A tryptophan, the only one in its chain, lends its broad aromatic ring to a site built from helices and loops, where nonpolar side chains mingle with charged ones. The site belongs to an HTH iclR-type domain-containing protein from Sphingomonas, and the sequence used here may be just one domain of it.

Target sequence: MTGGTPDSGAQDHDAPTRERLVQEARRSIIARRALTGRLPPAFIPDPALDFLKALYVAQAEGRGMSRRELCDQTTVAPSVAARWIGALVAEALAFERAGEVHLSAHGLSVVEDGMRAVIAATSDLP

The binder is a 64-residue miniprotein with three helices.

Starting sequence: SEEREIMKKMMKILDQEDLREALKRVEDYLEKKGGISPKEEIEIVFAFLYQMKNYRKFLEVILR

Predicted complex (target, then binder):
Amino acid sequence: MTGGTPDSGAQDHDAPTRERLVQEARRSIIARRALTGRLPPAFIPDPALDFLKALYVAQAEGRGMSRRELCDQTTVAPSVAARWIGALVAEALAFERAGEVHLSAHGLSVVEDGMRAVIAATSDLP
Amino acid sequence: SEEREIMKKMMKILDQEDLREALKRVEDYLEKKGGISPKEEIEIVFAFLYQMKNYRKFLEVILR
Repeated sequence: MTGGTPDSGAQDHDAPTRERLVQEARRSIIARRALTGRLPPAFIPDPALDFLKALYVAQAEGRGMSRRELCDQTTVAPSVAARWIGALVAEALAFERAGEVHLSAHGLSVVEDGMRAVIAATSDLP
Repeated sequence: SEEREIMKKMMKILDQEDLREALKRVEDYLEKKGGISPKEEIEIVFAFLYQMKNYRKFLEVILR
């Protein structure tokens, strides 16, 4: 008799692994950069969600991100970044510790649910 | 061709009215700007549609 119980992550062709969720977050950040400088800022959604995605990628790499790193990676002006980072902390999606911004447990859950939804909605796109 | 398949996927996304209107604004802007190759336009449109769907999905999760 086989001793294996089906892994919930292996039961579905479309069930995304954490690695796939992280990769999708990276893709989202790249897509925003492709629009910067090509479209007016008014057409591009606010960067707060890309901060969450950047923090998610950093967490997968075992680290947080300084405010400067968030500005640099998302190509957002420092004053805009400060406002949005402050909002994320106020909403308890992120927290600051030792000069770095990190996802909270709630923020992590939100980002992963969001990335699952994005993958499901874009699975038919190249 | 690969470009034709990309366009078919984009048209299916456009069945949603808000996305169609948002895409029209982008297309109007790019037409007025001019000097955009067909390949560049496809890249911009694809990235824009991806960001709009991504933004909507995150808002659904965050605000609800």

Nothing here is measured in a laboratory: every structure is computed, and every effect is judged from the predicted interface. The starting design, whose position on the target is uncertain, serves as the current lead until a variant outperforms it.

Trial 1 changes F to R at position 48, Q to N at 51, M to Y at 52 and Y to F at 55, all in the binder's third helix. The variant comes out behind in the prediction. Neither design has a reliable placement, so contacts cannot explain why.

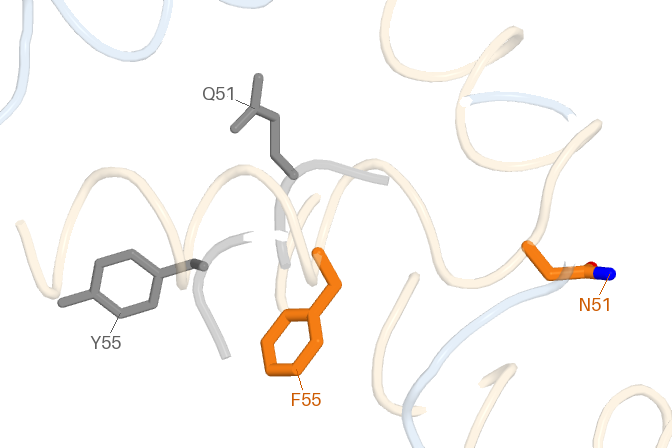
Q to N at position 51 and Y to F at 55, with the old binder laid onto the new pose and no target residue near enough to draw; close-ups show old side chains in gray, new ones in orange and target residues in blue. Throughout, dashed lines are the polar contacts of just the one model drawn; some don't hold up in repeat predictions, and the text doesn't count them.

Trial 2 changes R to E at position 25 in the second helix and F to V at 58 in the third. Predicted binding is about the same. A reversed charge and a lost ring say little while the binder's position remains unsettled.

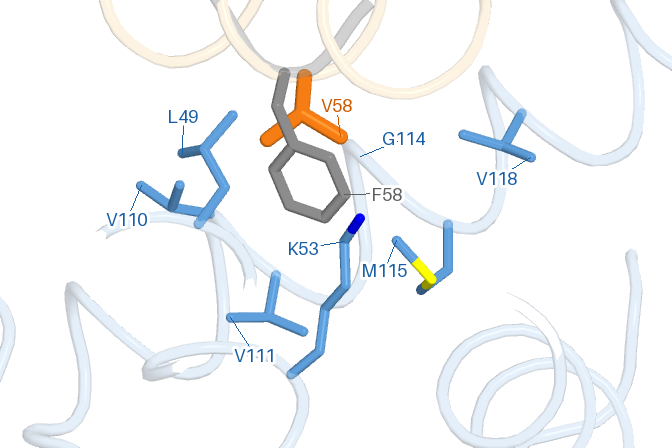
F to V at position 58, near target L49, K53, V111 and M115.

Trial 3 changes Y to W at position 29 in the second helix and K to H at 53 in the third. The predicted effect is neutral, and the new rings bring no dependable placement.

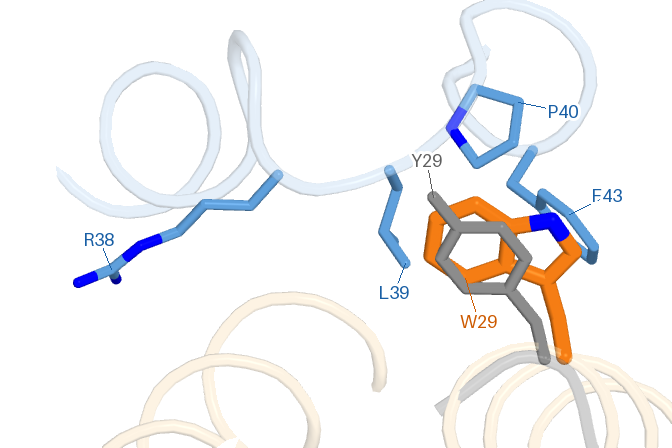
Y to W at position 29, with target R38, L39, P40 and F43.

Trial 4 changes I to T at position 13 in the first helix and F to S at 48. The pair is predicted to weaken binding. Both edits trade nonpolar bulk for a hydroxyl, but there are no trustworthy contacts to compare.

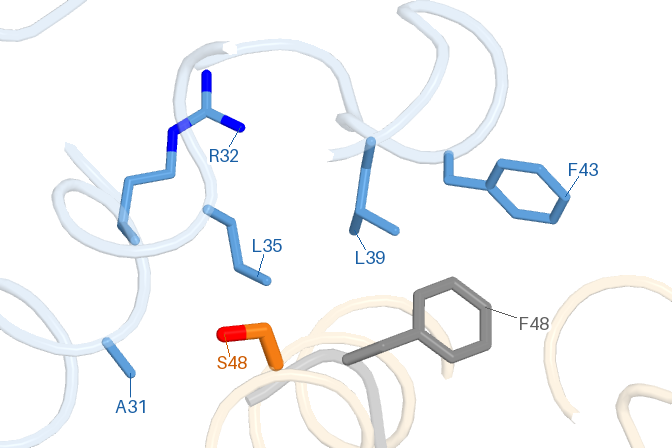
F to S at position 48, near target A31, R32, L35, L39 and F43.

Trial 5 changes L to Q at position 30 in the second helix. The predicted effect is negative. This lone edit suggests that a nonpolar side chain suits the position better, although the placement is too uncertain to show why.

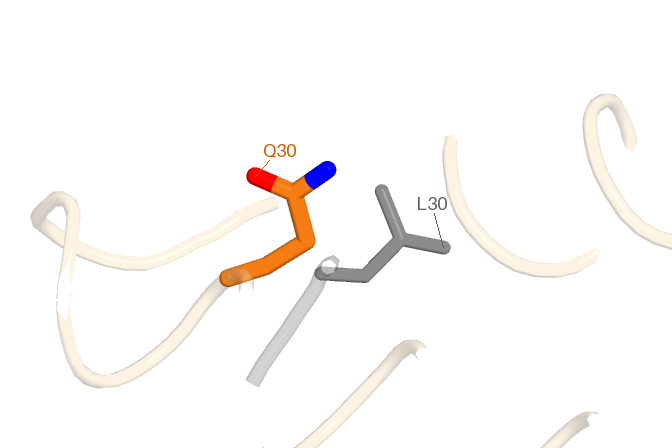
L to Q at position 30, with the old binder laid onto the new pose and no target residue within drawing range.

Trial 6 changes A to G at position 47, F to M at 48 and V to F at 61, all in the third helix. The set is predicted to impair binding. Glycine tends to loosen helices, but with several edits and no settled complex, the cause stays open.

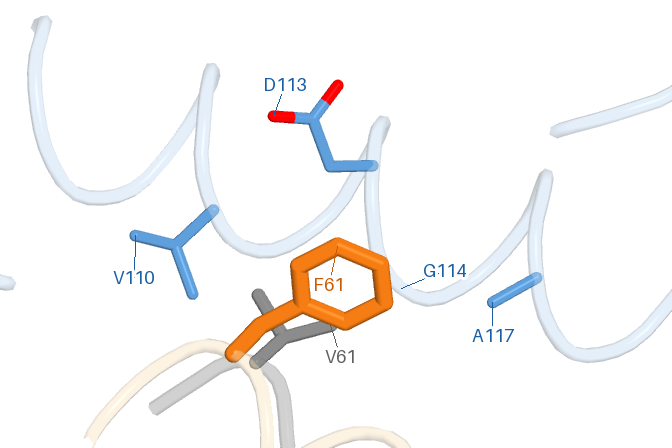
V to F at position 61, beside target V110, D113, G114 and A117.

Trial 7 changes E to W at position 2 in the first helix. The edit is predicted to improve binding, and the variant becomes the current lead. The binder now takes a defined position, with its third helix against the target. W2 itself makes no consistent contact, so its own interactions do not explain the gain.

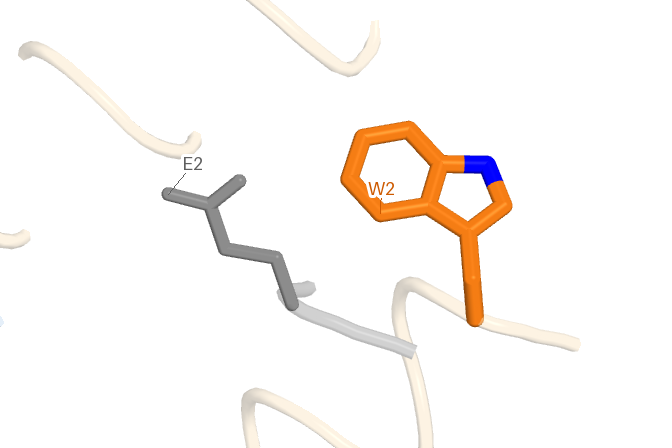
E to W at position 2, with the old binder laid onto the new pose and no target residue close enough to appear.

Trial 8 changes R to L at position 25, Q to I at 51, M to D at 52 and K to F at 57 in the third helix. The variant comes out far behind in the prediction and loses its defined placement. In the current lead, R25 grazes target F43, M52 rests on target P45, and K57 lies against target A117 and A121. Binder Q51 hydrogen-bonds to the backbone of target S28 while touching A31, R32 and L35. Isoleucine cannot make that bond, and aspartate is a poor partner for proline, so either edit may contribute.

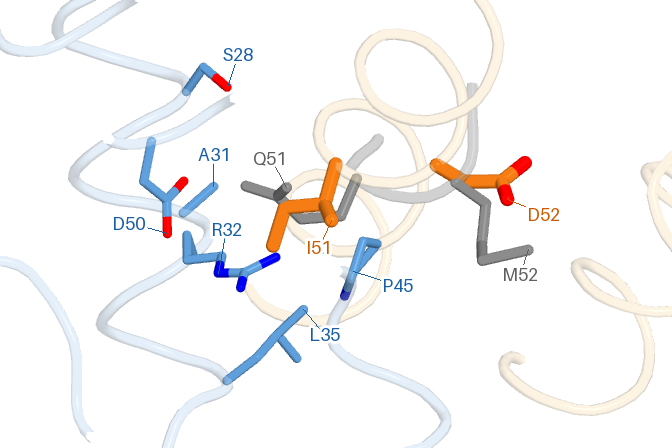
Q to I at position 51 and M to D at 52, near target S28, R32, L35 and P45.

Trial 9 changes E to M at position 3 and M to Q at 10 in the first helix, I to Y at 36 in a loop, and Y to N at 55. Together they are predicted to strengthen binding, and all pass into the current lead. Where the glutamate had no lasting contact, M3 nestles against target W84, A87, L88 and E91. Binder W2 now meets target R83 and W84, and binder S1 hydrogen-bonds to target E91. Q10 newly brushes target P45 and D46, and Y36 reaches target R38. N55 keeps target L49, gives up P45 and bonds to target K53, while binder Y50 loses target E24 and V118. Engaging the first helix plausibly drives the gain, though no edit is isolated.

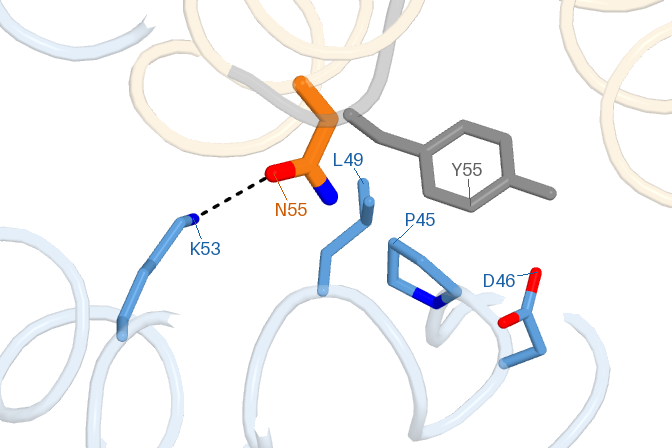
Y to N at position 55, with target P45, D46, L49 and K53.

Trial 10 changes V to Y at position 26 in the second helix, Y to H at 36, K to T at 53 and K to Y at 57. The predicted effect is strongly negative, and the placement becomes unreliable. Binder V26 had fitted against target L39 and F43, Y36 against R38, and K57 against A121, while binder K53 had no regular partner. Tyrosine may be too bulky at 26 or 57.

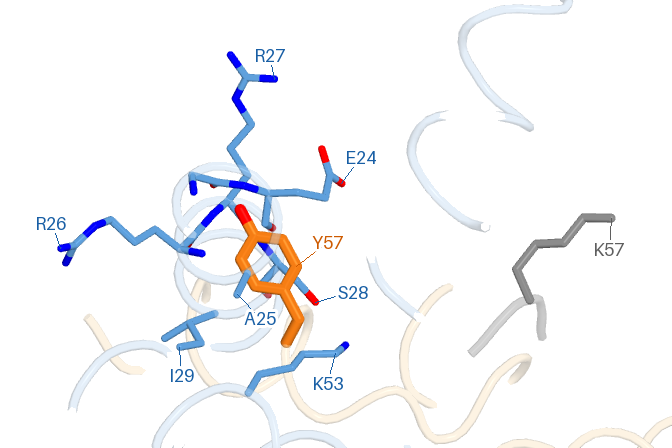
K to Y at position 57, with the variant laid onto the earlier design's pose and target residues including E24, R27, S28 and K53 drawn.

Trial 11 changes L to A at position 59 in the third helix. This single edit is predicted to diminish binding sharply. The leucine had leaned on target L49, and without it the complex is no longer well defined. Its nonpolar bulk probably supports that contact, the binder's own fold, or both.

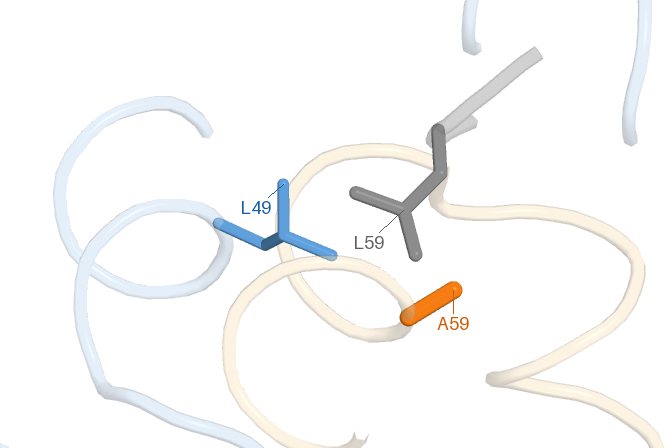
L to A at position 59 beside target L49, with the variant laid onto the earlier design's pose.

Trial 12 changes V to A at position 26. The prediction is essentially level. The alanine loses target L39 and only skims F43. Elsewhere, binder K33 gains a hydrogen bond to the backbone of target G37, and N55 loses its bond to target K53. The valine's extra bulk appears dispensable, but the current lead stays.

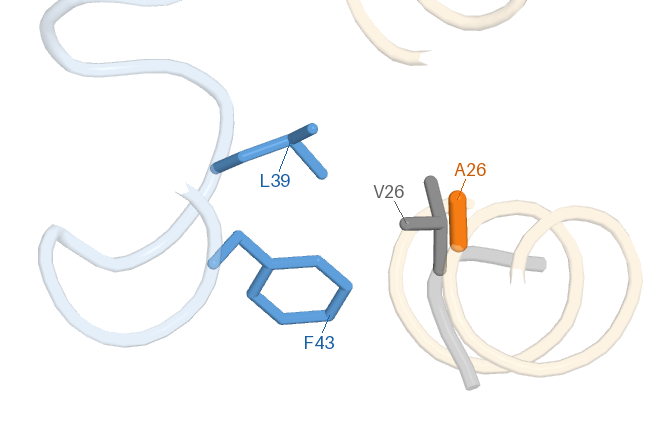
V to A at position 26, with target L39 and F43.

Trial 13 changes R to A at position 25 and K to A at 57. The pair is predicted to boost binding greatly and is carried into the current lead. Binder A25 still touches target F43, while A57 meets target A117 and V118 in place of A121. Binder Q10 gains a hydrogen bond to target D46, and binder F46 and L49 reach target P126 and L125, respectively. The contacts of Y29 with target F43 and of N55 with target K53 disappear. Short, helix-favoring alanines probably fit these nonpolar surfaces better than long charged chains, though their shares cannot be separated.

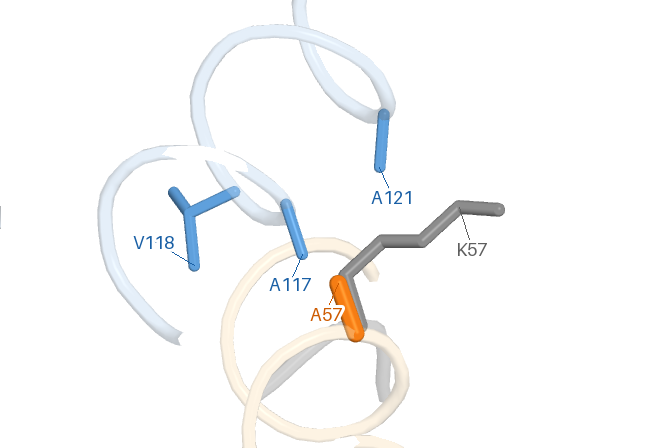
K to A at position 57, with target A117, V118 and A121.

Trial 14 changes R to D at position 4 in the first helix, Y to L at 29, and N to Q at 54 and N to D at 55 in the third helix. The set is predicted to weaken binding considerably. Binder R4 had formed a salt bridge with target E91, whereas D4 puts a like charge beside it, a likely source of harm. L29 retains target P40 but loses L39. Q54 preserves the asparagine's contacts, and D55 adds a salt bridge to target R32. Meanwhile, Q10 loses its bond to target D46, and Q51 shifts its backbone bond from target S28 to F43.

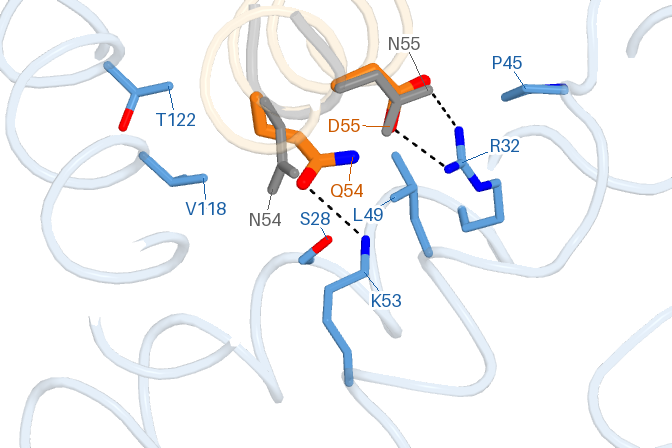
N to Q at position 54 and N to D at 55, near target S28, R32, L49 and K53.

Trial 15 changes V to A at position 26 and L to R at 49 in the third helix. Predicted binding hardly moves, and neither edit is kept. A26 holds target F43 but not L39. R49 touches target L125 as the leucine did, perhaps through the nonpolar stem of its side chain.

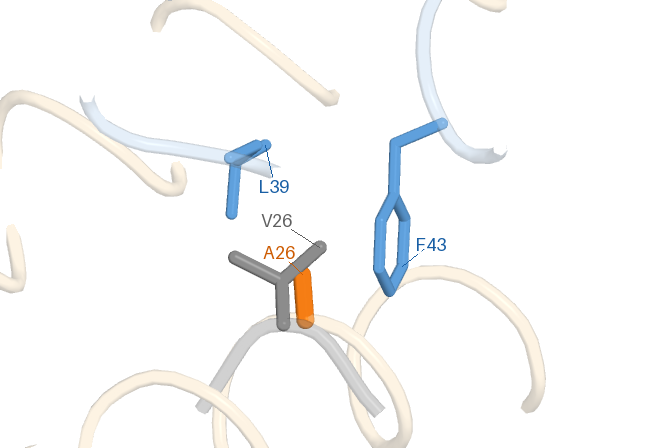
V to A at position 26, facing target L39 and F43.

Trial 16 changes S to T at position 1, the binder's tip, Y to W at 29, and F to N at 46 in the third helix. The variant comes out behind in the prediction. T1 keeps the bond to target E91, and W29 spreads beyond target L39 and P40 to R38 and F43. N46, however, scarcely reaches target P126, where the phenylalanine had rested. Losing that ring may outweigh the wider contact at 29.

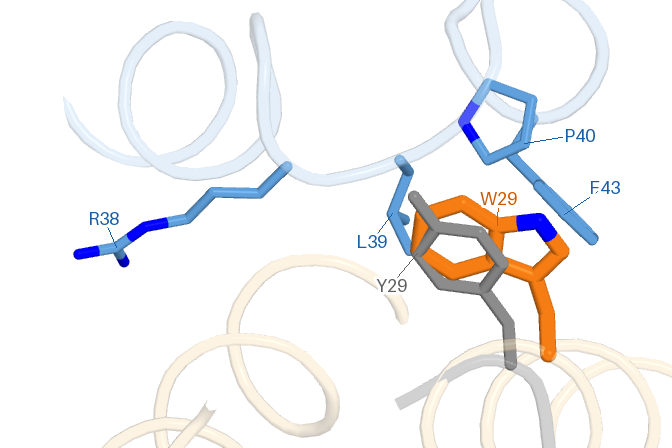
Y to W at position 29, alongside target R38, L39, P40 and F43.

Trial 17 changes W to F at position 2, Q to E at 10 and N to L at 54. These edits are predicted to impair binding severely. The smaller ring keeps target R83 but loses W84 and A87. E10 bonds to the backbone of target D46 yet brings two negative charges together. L54 still touches target S28, K53 and V118, but cannot make the asparagine's hydrogen bonds to S28 and K53. Binder F46 and L49 also leave the target's tail. New contacts, including a salt bridge from binder R64 to target D113, apparently do not compensate.

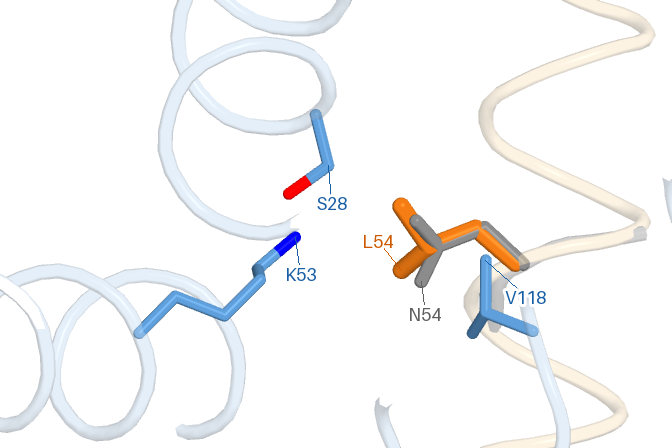
N to L at position 54, with target S28, K53 and V118.

Trial 18 changes M to L at position 3, Y to W at 29, L to Y at 30 and V to N at 61. The variant falls far behind in the prediction, with no dependable placement. In the current lead, M3 fills the patch around target W84, Y29 covers L39 and P40, L30 lightly meets R38 and L39, and V61 lies on D113 and G114. Branched leucine may fit less well than flexible methionine, but any of the edits could be responsible.

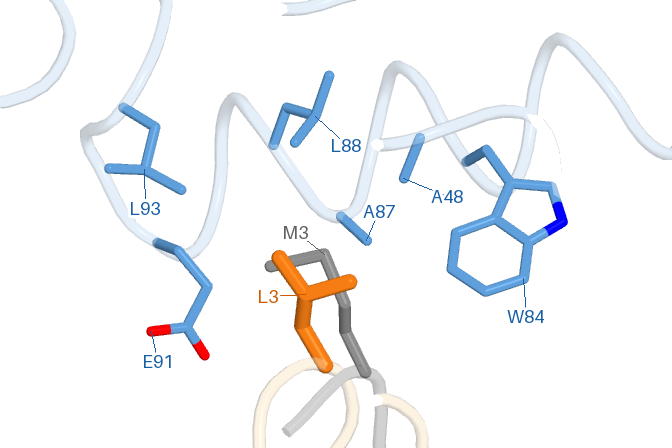
M to L at position 3, near target W84, A87, L88 and E91.

Trial 19 changes V to A at position 26, E to K at 31 in the second helix, and F to Y at 48. The predicted effect is positive, and the variant becomes the current lead. Y48 keeps target L35 and F43 and adds L39. A26 retains the valine's contacts with L39 and F43, and position 31 has no steady partner before or after. Binder K33 bonds to the backbone of target G37, and F46 extends to target L125. Since alanine at 26 was neutral earlier, the tyrosine is a plausible contributor, although an effect of K31 or of the combination cannot be excluded.

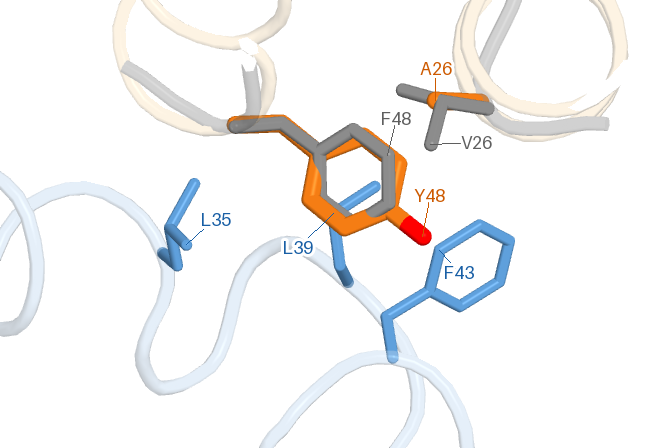
F to Y at position 48 and V to A at 26, with target L35, L39 and F43.

This design is the best overall. It comes out far ahead of the start in the prediction, and its modelled interface is confident.

Final sequence: SWMREIMKKQMKILDQEDLREALKAAEDYLKKKGGYSPKEEIEIVFAYLYQMKNNRAFLEVILR

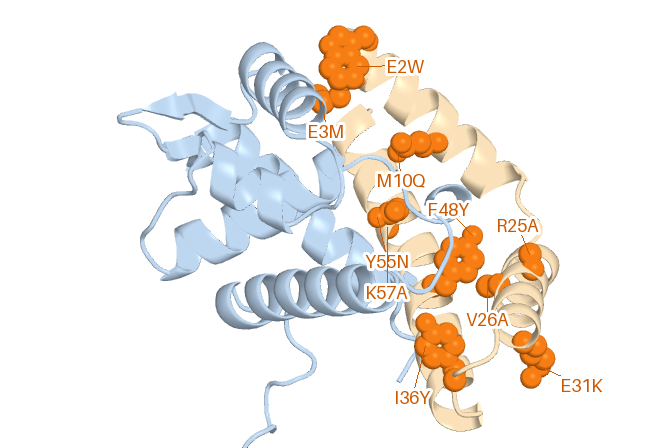
The whole final complex, with the target in pale blue, the binder in pale orange and side chains that differ from the start as orange spheres.

The predictions favor a binder that engages several parts of this target at once. Around target W84, they favor tryptophan at binder position 2 and methionine at 3, with arginine at 4 facing target E91. Around target L35, L39 and F43, they favor an aromatic ring at 48, small side chains at 25 and 26, and Y29 and L30 beside target L39.

Along the third helix, the favored pattern is alanine at 57 against target A117 and V118, leucine at 59 against target L49, and phenylalanine at 46 against target L125 and P126. Binder Y50 and F58 also make broad contacts in the final model, though neither is tested by an edit in a well-defined complex. Neutral amides suit the polar spots, with Q10 bonding to target D46 and N54 to target S28 and K53.

The predictions disfavor shortening L59 to alanine and, on early evidence, putting glutamine at 30. More tentatively, because those edits came in groups, they argue against acids facing target E91 or D46, large rings at 26 or 57, and a side chain at 54 that cannot hydrogen-bond.